Tuning an antibody Fv against a SirA family protein

The binder covers a patch of a Halothiobacillus SirA family protein where a loop runs into a helix, exposing proline, methionine and leucine side chains flanked by arginines. All structures and binding changes here are computed predictions, with nothing measured at the bench.

Target: MEVIDARGLRCPMPLLRARRFLSTIAPGEVVQIWATDLGAPADFEAYCAQTGHELIGVEREAAAPEFFKITLAKCS

Starting Fv: VH: QVQLQESGPELVKPGASVKISCKASGYTFTDDAMSWVKQSNGKSLEWIGIIDPKDGVANYNQKFKGKATLTVDQASSTAYMQLNSLTSEDSAVYYCVRVENEEPHLYYWGQGTTLTVSS VL: DIVLTQSPSSIYASLGERVTLTCKASQDIYDSLNWFQQKPGKSPKTLIYRTSNLMDGVPSRFSGGGSGQDYSLTISSLEFEDIGIYYCLQHFKVPFTFGGGTRLEIK

The predicted pose of the binder on its target:
């Protein structure tokens, strides 16, 4: 599973980084995005709904600072 | 000193296309995003979209999909916006806006490009 | 889309007066609000980022505040150079949106 570290980036930069990576992988492959931007979970939810990518989950990591782990799979 | 130098004023006919440039200097072009904003009637501001110069991936305001196309040329540190199928409603001042990727995410505005679509 | 409603649309005030502009968002934007000043014939200039932080070089008579859906910009003592249009911008969620602006004039 590939991880994209987008912590510290503001909307919509985490999404743009993920979109670039998704263009390089095969359908069904999984990527995880790390983000501190409060809007990132909603951004990825909407993106997956629009594209058909599967939003596998959003986890909140209790680090300093706290961040989201957003996991998704590329659609076919 | 950070500078965003936009191309000069444009006078074009309806139905044509135009490509506005924004040359960046004073920072590493690929470190920050470039946004574009339309100002109509000297007042109304609308966000058009944003592009990551590192890889050319853009996000658009739905209102401007099909109207605007954002591109970058890393070698010349220049962002471009092409506007298609111009009408009088596209007459406006267009700004490029550098948006820092890292905290504090500051905004830096170009001088603006006036586009006049004559009918 | 998140709508930003600025009020009042115009302020006509005397030198030295305290002036307050408001920006109301249609939903919580979590302090993701910038204020810009546009002087006549010039491009916008960022004054305040993330609700209350002054850009370097901005006079201390400017201050910003608020939270949730309700934000404000205050000029503690109006000066002639403050004439212009003031805009708020939310950068919480795309599409980014601007308020309609508040025009500030001297009596």
């Amino acid at each position: 599973m590939e991880v994209i570290d987008a912590r510290g980036l503001r909307c919509p930069m985490p999404l743009l980084r993920a979109r670039r990576f998704l263009s390089t992988i095969a359908p069904g492959e999984v990527v995880q995005i790390w983000a501190t931007d409060l809007g990132a979970p909603a951004d990825f939810e909407a993106y997956c709904a629009q594209t058909g990518h599967e939003l596998i989950g959003v986890e909140r990591e209790a680090a300093a600072p706290e961040f989201f782990k957003i996991t998704l799979a590329k659609c076919s | 000193q950070v500078q965003l130098q936009e191309s000069g004023p444009e006078l074009v006919k309806p139905g044509a296309s135009v490509k506005i440039s924004c040359k960046a200097s004073g920072y590493t072009f690929t470190d920050d995003a470039m946004s574009w904003v339309k100002q109509s009637n000297g007042k109304s501001l609308e966000w058009i979209g944003i592009i990551d110069p590192k890889d050319g991936v853009a996000n658009y305001n739905q209102k401007f999909k099909g109207k605007a196309t954002l591109t970058v040329d890393q070698a010349s540190s220049t962002a471009y916006m092409q506007l298609n199928s111009l009408t009088s409603e596209d007459s406006a001042v267009y700004y490029c806006v550098r948006v820092e990727n890292e905290e504090p995410h500051l905004y830096y505005w170009g001088q603006g490009t006036t586009l006049t679509v004559s009918s | 889309d998140i709508v930003l409603t600025q009020s009042p649309s115009s302020i006509y005030a005397s030198l030295g007066e305290r002036v307050t502009l408001t920006c109301k968002a249609s939903q919580d934007i979590y302090d993701s609000l910038n204020w810009f000043q546009q002087k006549p014939g010039k491009s916008p200039k960022t004054l305040i980022y993330r609700t209350s932080n002054l850009m370097d070089g901005v006079p201390s008579r400017f201050s910003g505040g608020g939270s949730g859906q309700d934000y404000s910009l205050t000029i503690s003592s109006l000066e002639f150079e403050d004439i212009g249009i003031y805009y708020c911008l939310q950068h919480f969620k795309v599409p980014f949106t601007f308020g309609g602006g508040t025009r500030l004039e001297i009596k």

Numbering is sequential along each chain. Binder residues are labelled heavy-chain or light-chain, and all others are the target's. Each variant is built on and compared with the incumbent, the best design so far.

1. Heavy-chain Asn101 to Gly changes a CDR-H3 residue that rests on Met13. Predicted binding is weaker, and the complex has no reliable pose. Glycine removes the side chain and adds flexibility, either of which could unsettle the loop.

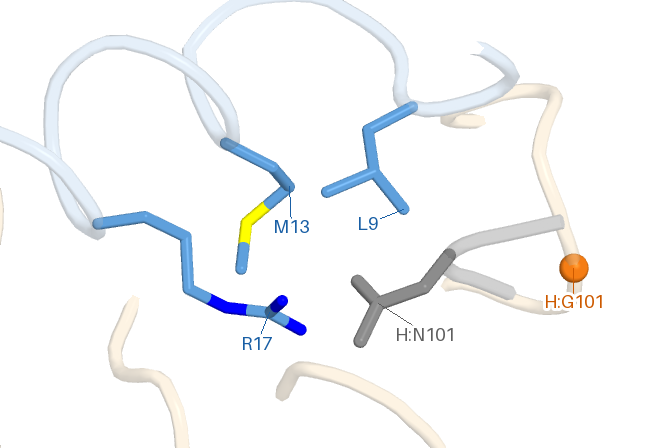
Heavy-chain Asn101 to Gly, overlaid on the earlier pose near Leu9, Met13 and Arg17, with the old side chain gray, the new orange and target residues blue. In every panel, a dashed line is a polar contact in that particular model; the discussion ignores those that don't recur across predictions.

2. Light-chain Phe96 to Pro replaces a CDR-L3 ring lying against Cys11 and Pro12. Predicted binding is much weaker, with no trustworthy placement. Proline probably cannot fill the ring's space and may distort the backbone.

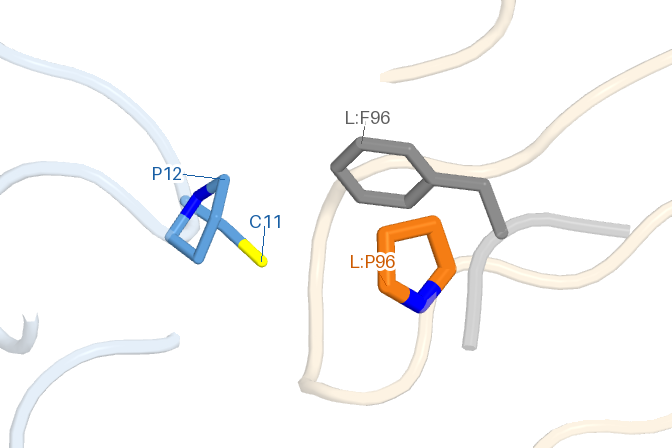
Light-chain Phe96 to Pro beside Cys11 and Pro12.

3. Heavy-chain Asn59 to Gln lengthens a CDR-H2 residue that grazes Leu15, Leu16 and Arg19. Predicted binding is much stronger, making this the incumbent. Glutamine also brushes Pro12, while light-chain His91 loses its hydrogen bond to Arg10. Extra reach may help, but these faint contacts hardly explain so large a gain.

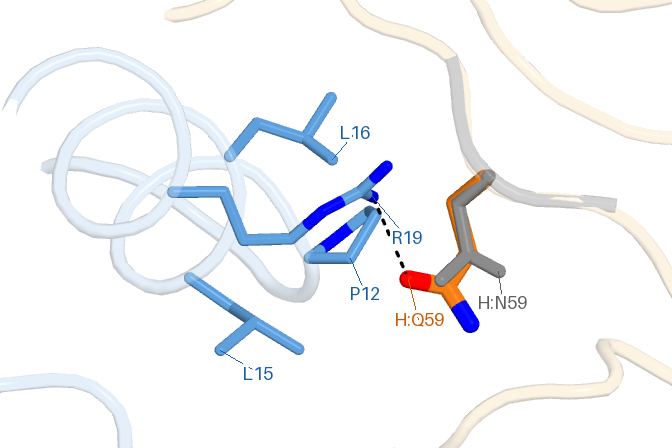
Heavy-chain Asn59 to Gln with Pro12, Leu15, Leu16 and Arg19.

4. Heavy-chain Glu103 to Asp shortens a CDR-H3 residue with no consistent target contact. The result is much weaker predicted binding. Aspartate only skims Gly8 and Arg10, leaving the loss unexplained.

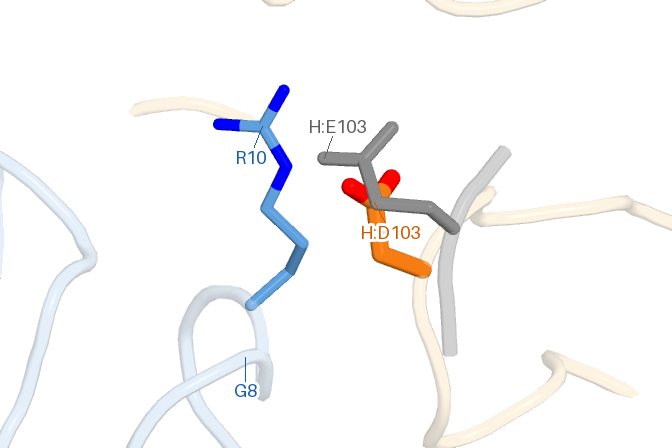
Heavy-chain Glu103 to Asp near Gly8 and Arg10.

5. Heavy-chain Val57 to Glu puts a charge in CDR-H2, where valine sits against Leu16, Arg19 and Arg20. Predicted binding is stronger, and the substitution is kept. Glutamate still packs against Leu16 and Arg20 and forms a salt bridge with Arg19, the likely source of the gain. Heavy-chain His105 also gains a hydrogen bond to the Gly8 backbone.

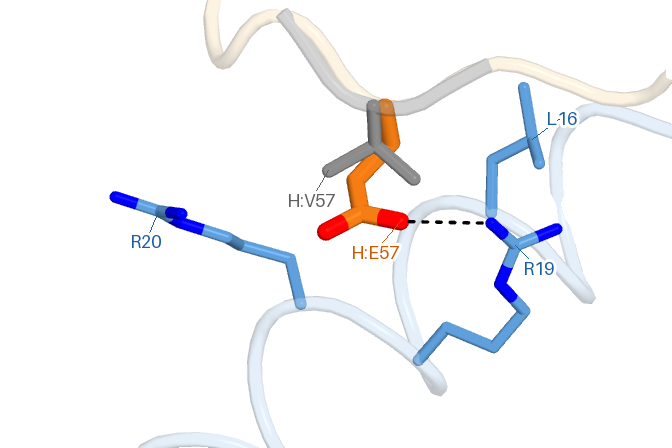
Heavy-chain Val57 to Glu with Leu16, Arg19 and Arg20.

6. Heavy-chain Glu103 to Asp is tried on the new incumbent, where the glutamate just brushes Gly8. Predicted binding comes out weaker. Aspartate makes the same faint contact, so the interface offers no clear reason.

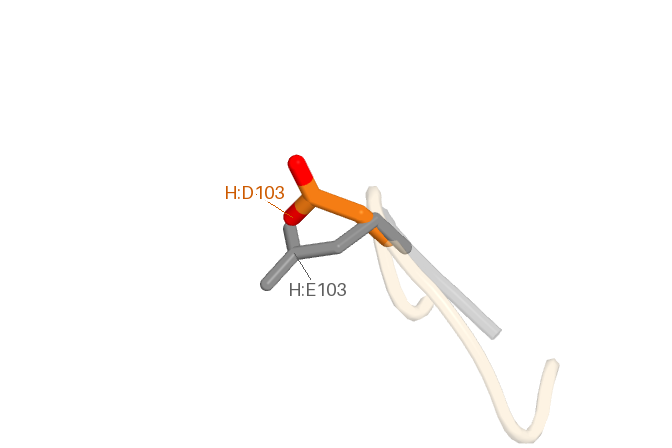
Heavy-chain Glu103 to Asp, with no target residue close enough to draw.

7. Heavy-chain Glu57 to Phe comes with light-chain Phe96 to Met. The glutamate pairs with Arg19 and touches Leu16 and Arg20, while the original ring covers Cys11 and Pro12. Predicted binding is far weaker, and no dependable pose emerges. Losing either the charge pair or the ring could be responsible.

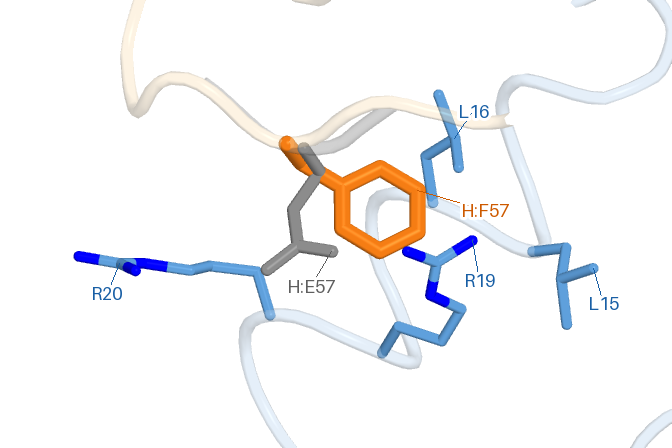
Heavy-chain Glu57 to Phe, overlaid on the earlier pose with Leu15, Leu16, Arg19 and Arg20.

8. Heavy-chain Glu57 to Ile and Glu102 to Lys replace the Arg19 partner and a CDR-H3 residue grazing Gly8 and Leu9. The pair gives weaker predicted binding. Isoleucine lies against Arg19 and Arg20, and lysine finds no lasting contact. The missing salt bridge is a plausible cause, though neither substitution is isolated.

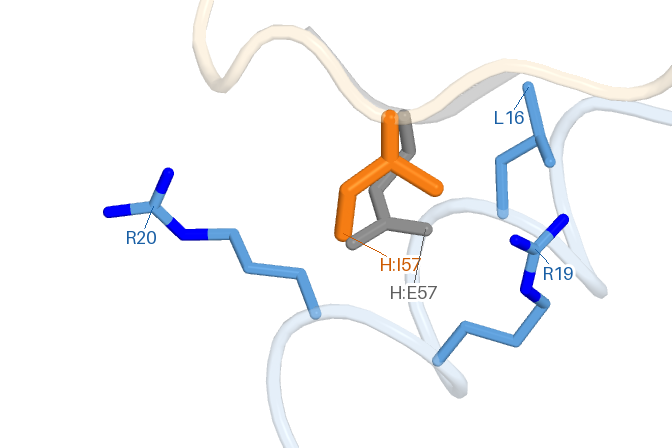
Heavy-chain Glu57 to Ile with Leu16, Arg19 and Arg20.

9. Heavy-chain Gln59 to Ile replaces a residue that by now rests on Pro12 and hydrogen-bonds to Arg19. Predicted binding is much weaker. Isoleucine packs against Pro12, Leu15 and Leu16, and light-chain His91 regains its bond to Arg10. Added hydrophobic contact apparently cannot replace a polar group long enough to engage Arg19.

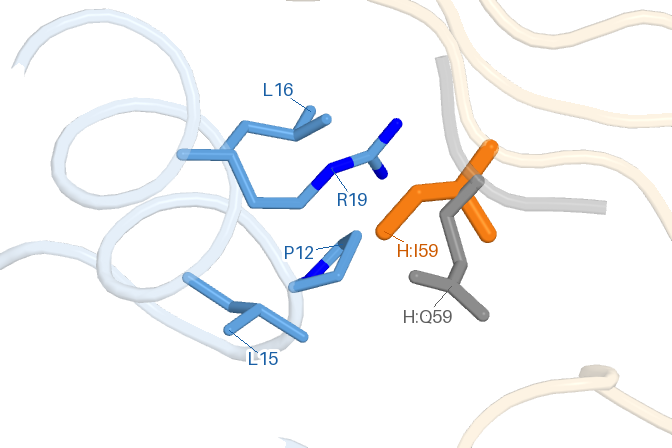
Heavy-chain Gln59 to Ile with Pro12, Leu15, Leu16 and Arg19.

10. Heavy-chain Glu57 to Ile and Ala58 to Thr alter neighbours that hold Arg19, by a salt bridge and a backbone hydrogen bond respectively. Binding is predicted to be weaker. Threonine keeps the backbone bond and isoleucine contacts Leu16 and Arg20, but heavy-chain Ala33 leaves Met13 and heavy-chain Gln59 leaves Pro12. The lost salt bridge is again a suspect, although threonine may contribute.

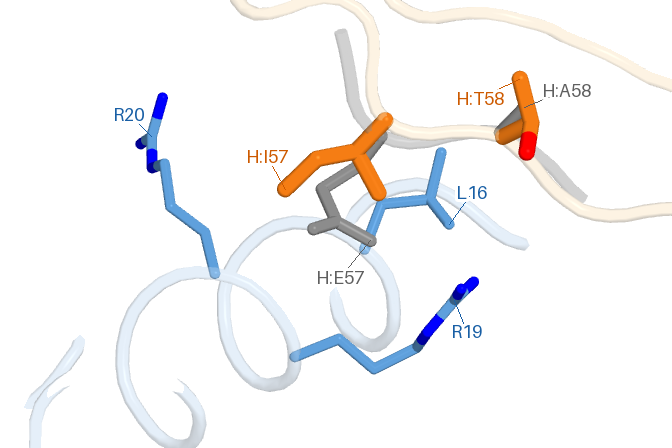
Heavy-chain Glu57 to Ile and Ala58 to Thr with Leu16, Arg19 and Arg20.

11. Heavy-chain Ile50 to Leu joins light-chain Phe92 to Pro. The CDR-H2 isoleucine sits on Pro12, and the CDR-L3 ring on Leu38 and Gly39. Predicted binding weakens sharply. Leucine keeps the Pro12 contact, but proline merely grazes Cys11, and light-chain Tyr30 comes off Leu38. Uncovering Leu38 may be the main cost, though the substitutions cannot be separated.

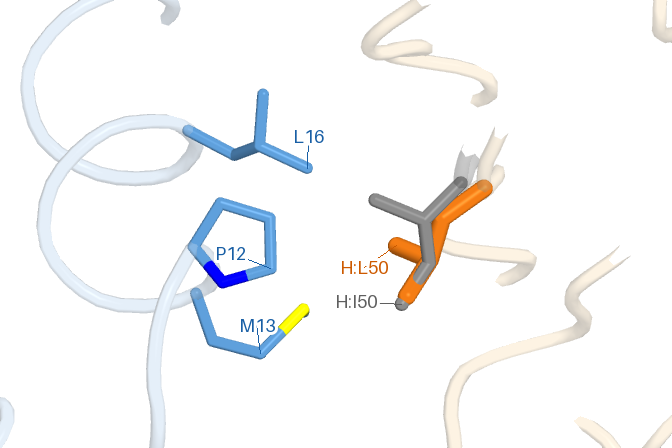
Heavy-chain Ile50 to Leu with Pro12, Met13 and Leu16.

12. Heavy-chain Ala33 to Leu and light-chain Phe92 to Leu change a CDR-H1 contact with Met13 and the ring over Leu38 and Gly39. Predicted binding is far weaker, with no convincing pose. Crowding at Met13, loss of the flat ring, or both could explain it.

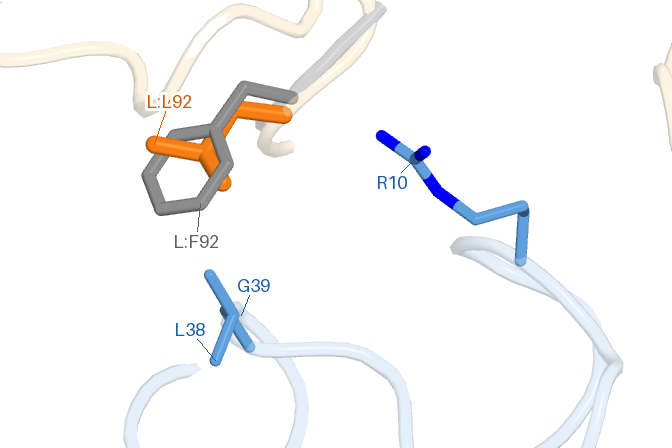
Light-chain Phe92 to Leu with Arg10, Leu38 and Gly39.

13. Heavy-chain Ala33 to Asn enlarges the small residue against Met13. This variant has weaker predicted binding. Asparagine still touches Met13, and light-chain His91 bonds to Arg10. A bulkier, polar group probably fits poorly beside the methionine.

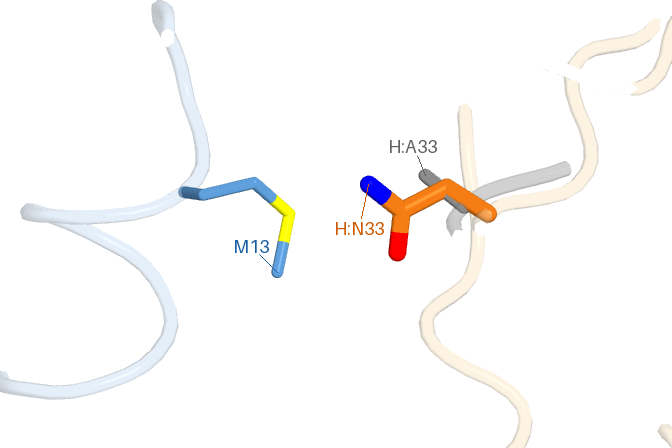
Heavy-chain Ala33 to Asn beside Met13.

14. Heavy-chain Glu102 to Arg and Glu103 to Asp change two residues that lightly touch Gly8, the first also grazing Leu9. Predicted binding is stronger, and both are carried forward. Arginine hydrogen-bonds to the Arg7 backbone and lies along Leu9, despite the like charge of nearby Arg17. Aspartate still only brushes Gly8, and light-chain His91 bonds to the Cys11 backbone. Since the aspartate alone weakened predicted binding on this incumbent, arginine's reach probably matters, by itself or in combination.

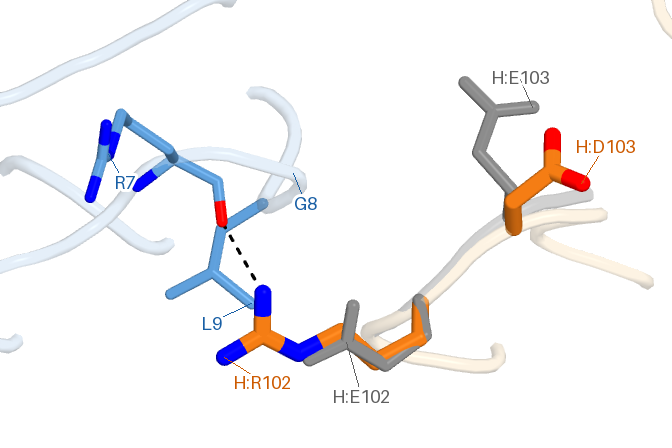
Heavy-chain Glu102 to Arg and Glu103 to Asp with Arg7, Gly8 and Leu9.

15. Light-chain Val94 to Asp changes a CDR-L3 residue resting on Pro12. Much weaker binding is predicted. Aspartate holds no stable contact, and light-chain Arg50 ends up near Arg10, another positive charge. A carboxylate is probably a poor replacement for nonpolar packing against proline.

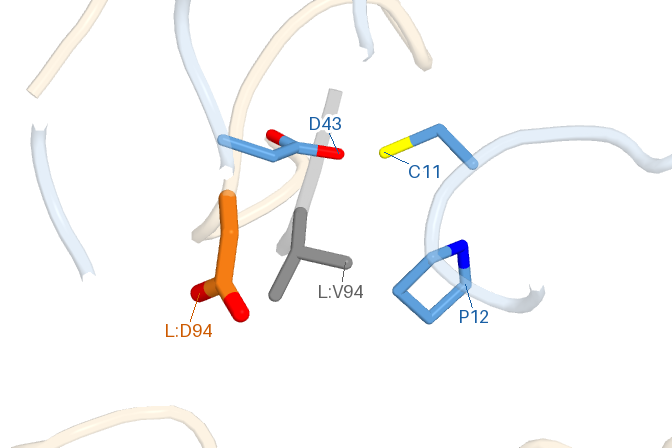
Light-chain Val94 to Asp with Cys11, Pro12 and Asp43.

16. Heavy-chain Ala33 to Gly and Tyr107 to Phe trim the residue against Met13 and a CDR-H3 residue with no regular target contact. Predicted binding is stronger, so this becomes the incumbent. Glycine scarcely meets Met13, and phenylalanine still has no steady partner. Heavy-chain Ile50 now reaches Met13, heavy-chain Asn101 makes a backbone-to-backbone hydrogen bond with Arg10, and heavy-chain Glu57 shifts its packing from Arg20 to Arg19. Extra room may let the target settle in, but neither substitution is tested alone.

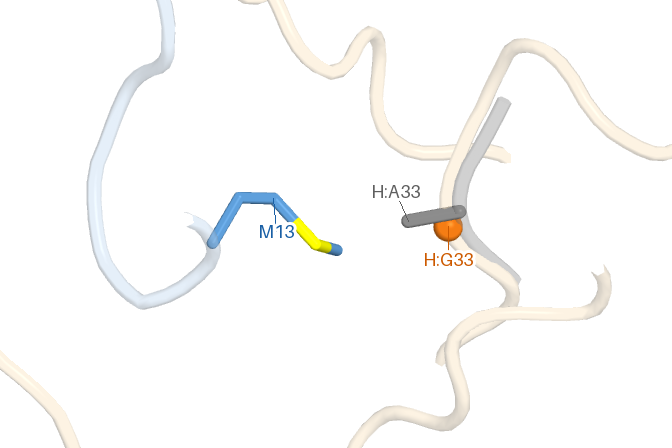
Heavy-chain Ala33 to Gly beside Met13.

17. Heavy-chain His105 to Asp accompanies light-chain Val94 to Arg. The CDR-H3 histidine lies against Arg10 and hydrogen-bonds to the Cys11 backbone, while the valine touches Pro12. Predicted binding is far weaker, and the pose is uncertain. Either charged replacement could disrupt the fit around this target loop.

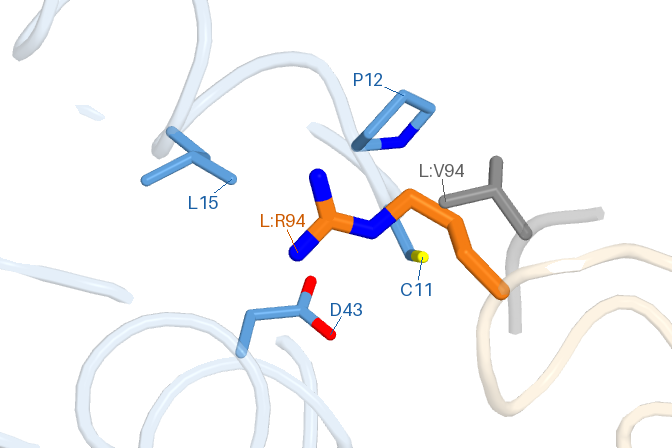
Light-chain Val94 to Arg with Cys11, Pro12, Leu15 and Asp43.

The best design overall is variant 16, carrying heavy-chain Gly33, Glu57, Gln59, Arg102, Asp103 and Phe107. Its predicted binding is much stronger than the starting design's, and its interface is modelled with confidence.

Final Fv: VH: QVQLQESGPELVKPGASVKISCKASGYTFTDDGMSWVKQSNGKSLEWIGIIDPKDGEAQYNQKFKGKATLTVDQASSTAYMQLNSLTSEDSAVYYCVRVENRDPHLFYWGQGTTLTVSS VL: DIVLTQSPSSIYASLGERVTLTCKASQDIYDSLNWFQQKPGKSPKTLIYRTSNLMDGVPSRFSGGGSGQDYSLTISSLEFEDIGIYYCLQHFKVPFTFGGGTRLEIK

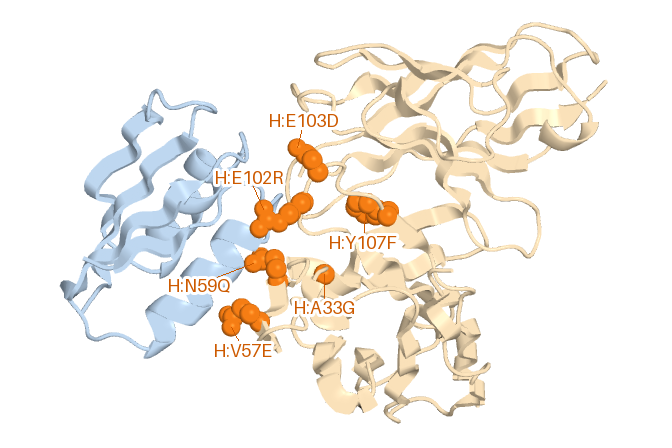
The final complex, with the target pale blue, the binder pale orange and side chains that differ from the start as orange spheres.

Against this target, the predictions favor polar partners for the arginines and snug nonpolar packing between them. Arg19 takes an acid at heavy-chain 57, a long amide at heavy-chain 59 and a backbone bond from heavy-chain 58, while heavy-chain Asp52 pairs with Arg17. Along the target loop, heavy-chain Arg102 reaches the Arg7 backbone, and heavy-chain Asn101 and His105 hold Arg10 and Cys11. Heavy-chain Asp103 forms a salt bridge with Arg10 in the final model, but is favored only in designs that also carry heavy-chain Arg102.

Around Cys11, Pro12 and Met13, the favored residues are heavy-chain Ile50, light-chain Val94 and Phe96, and something very small at heavy-chain 33. Light-chain Tyr30 and Phe92 cover Leu38 with aromatic rings. The predictions argue against hydrophobic replacements at heavy-chain 57 and 59, bulk at heavy-chain 33, glycine at heavy-chain 101, charge at light-chain 94 and loss of the CDR-L3 phenylalanines, though several of these warnings rest on paired substitutions.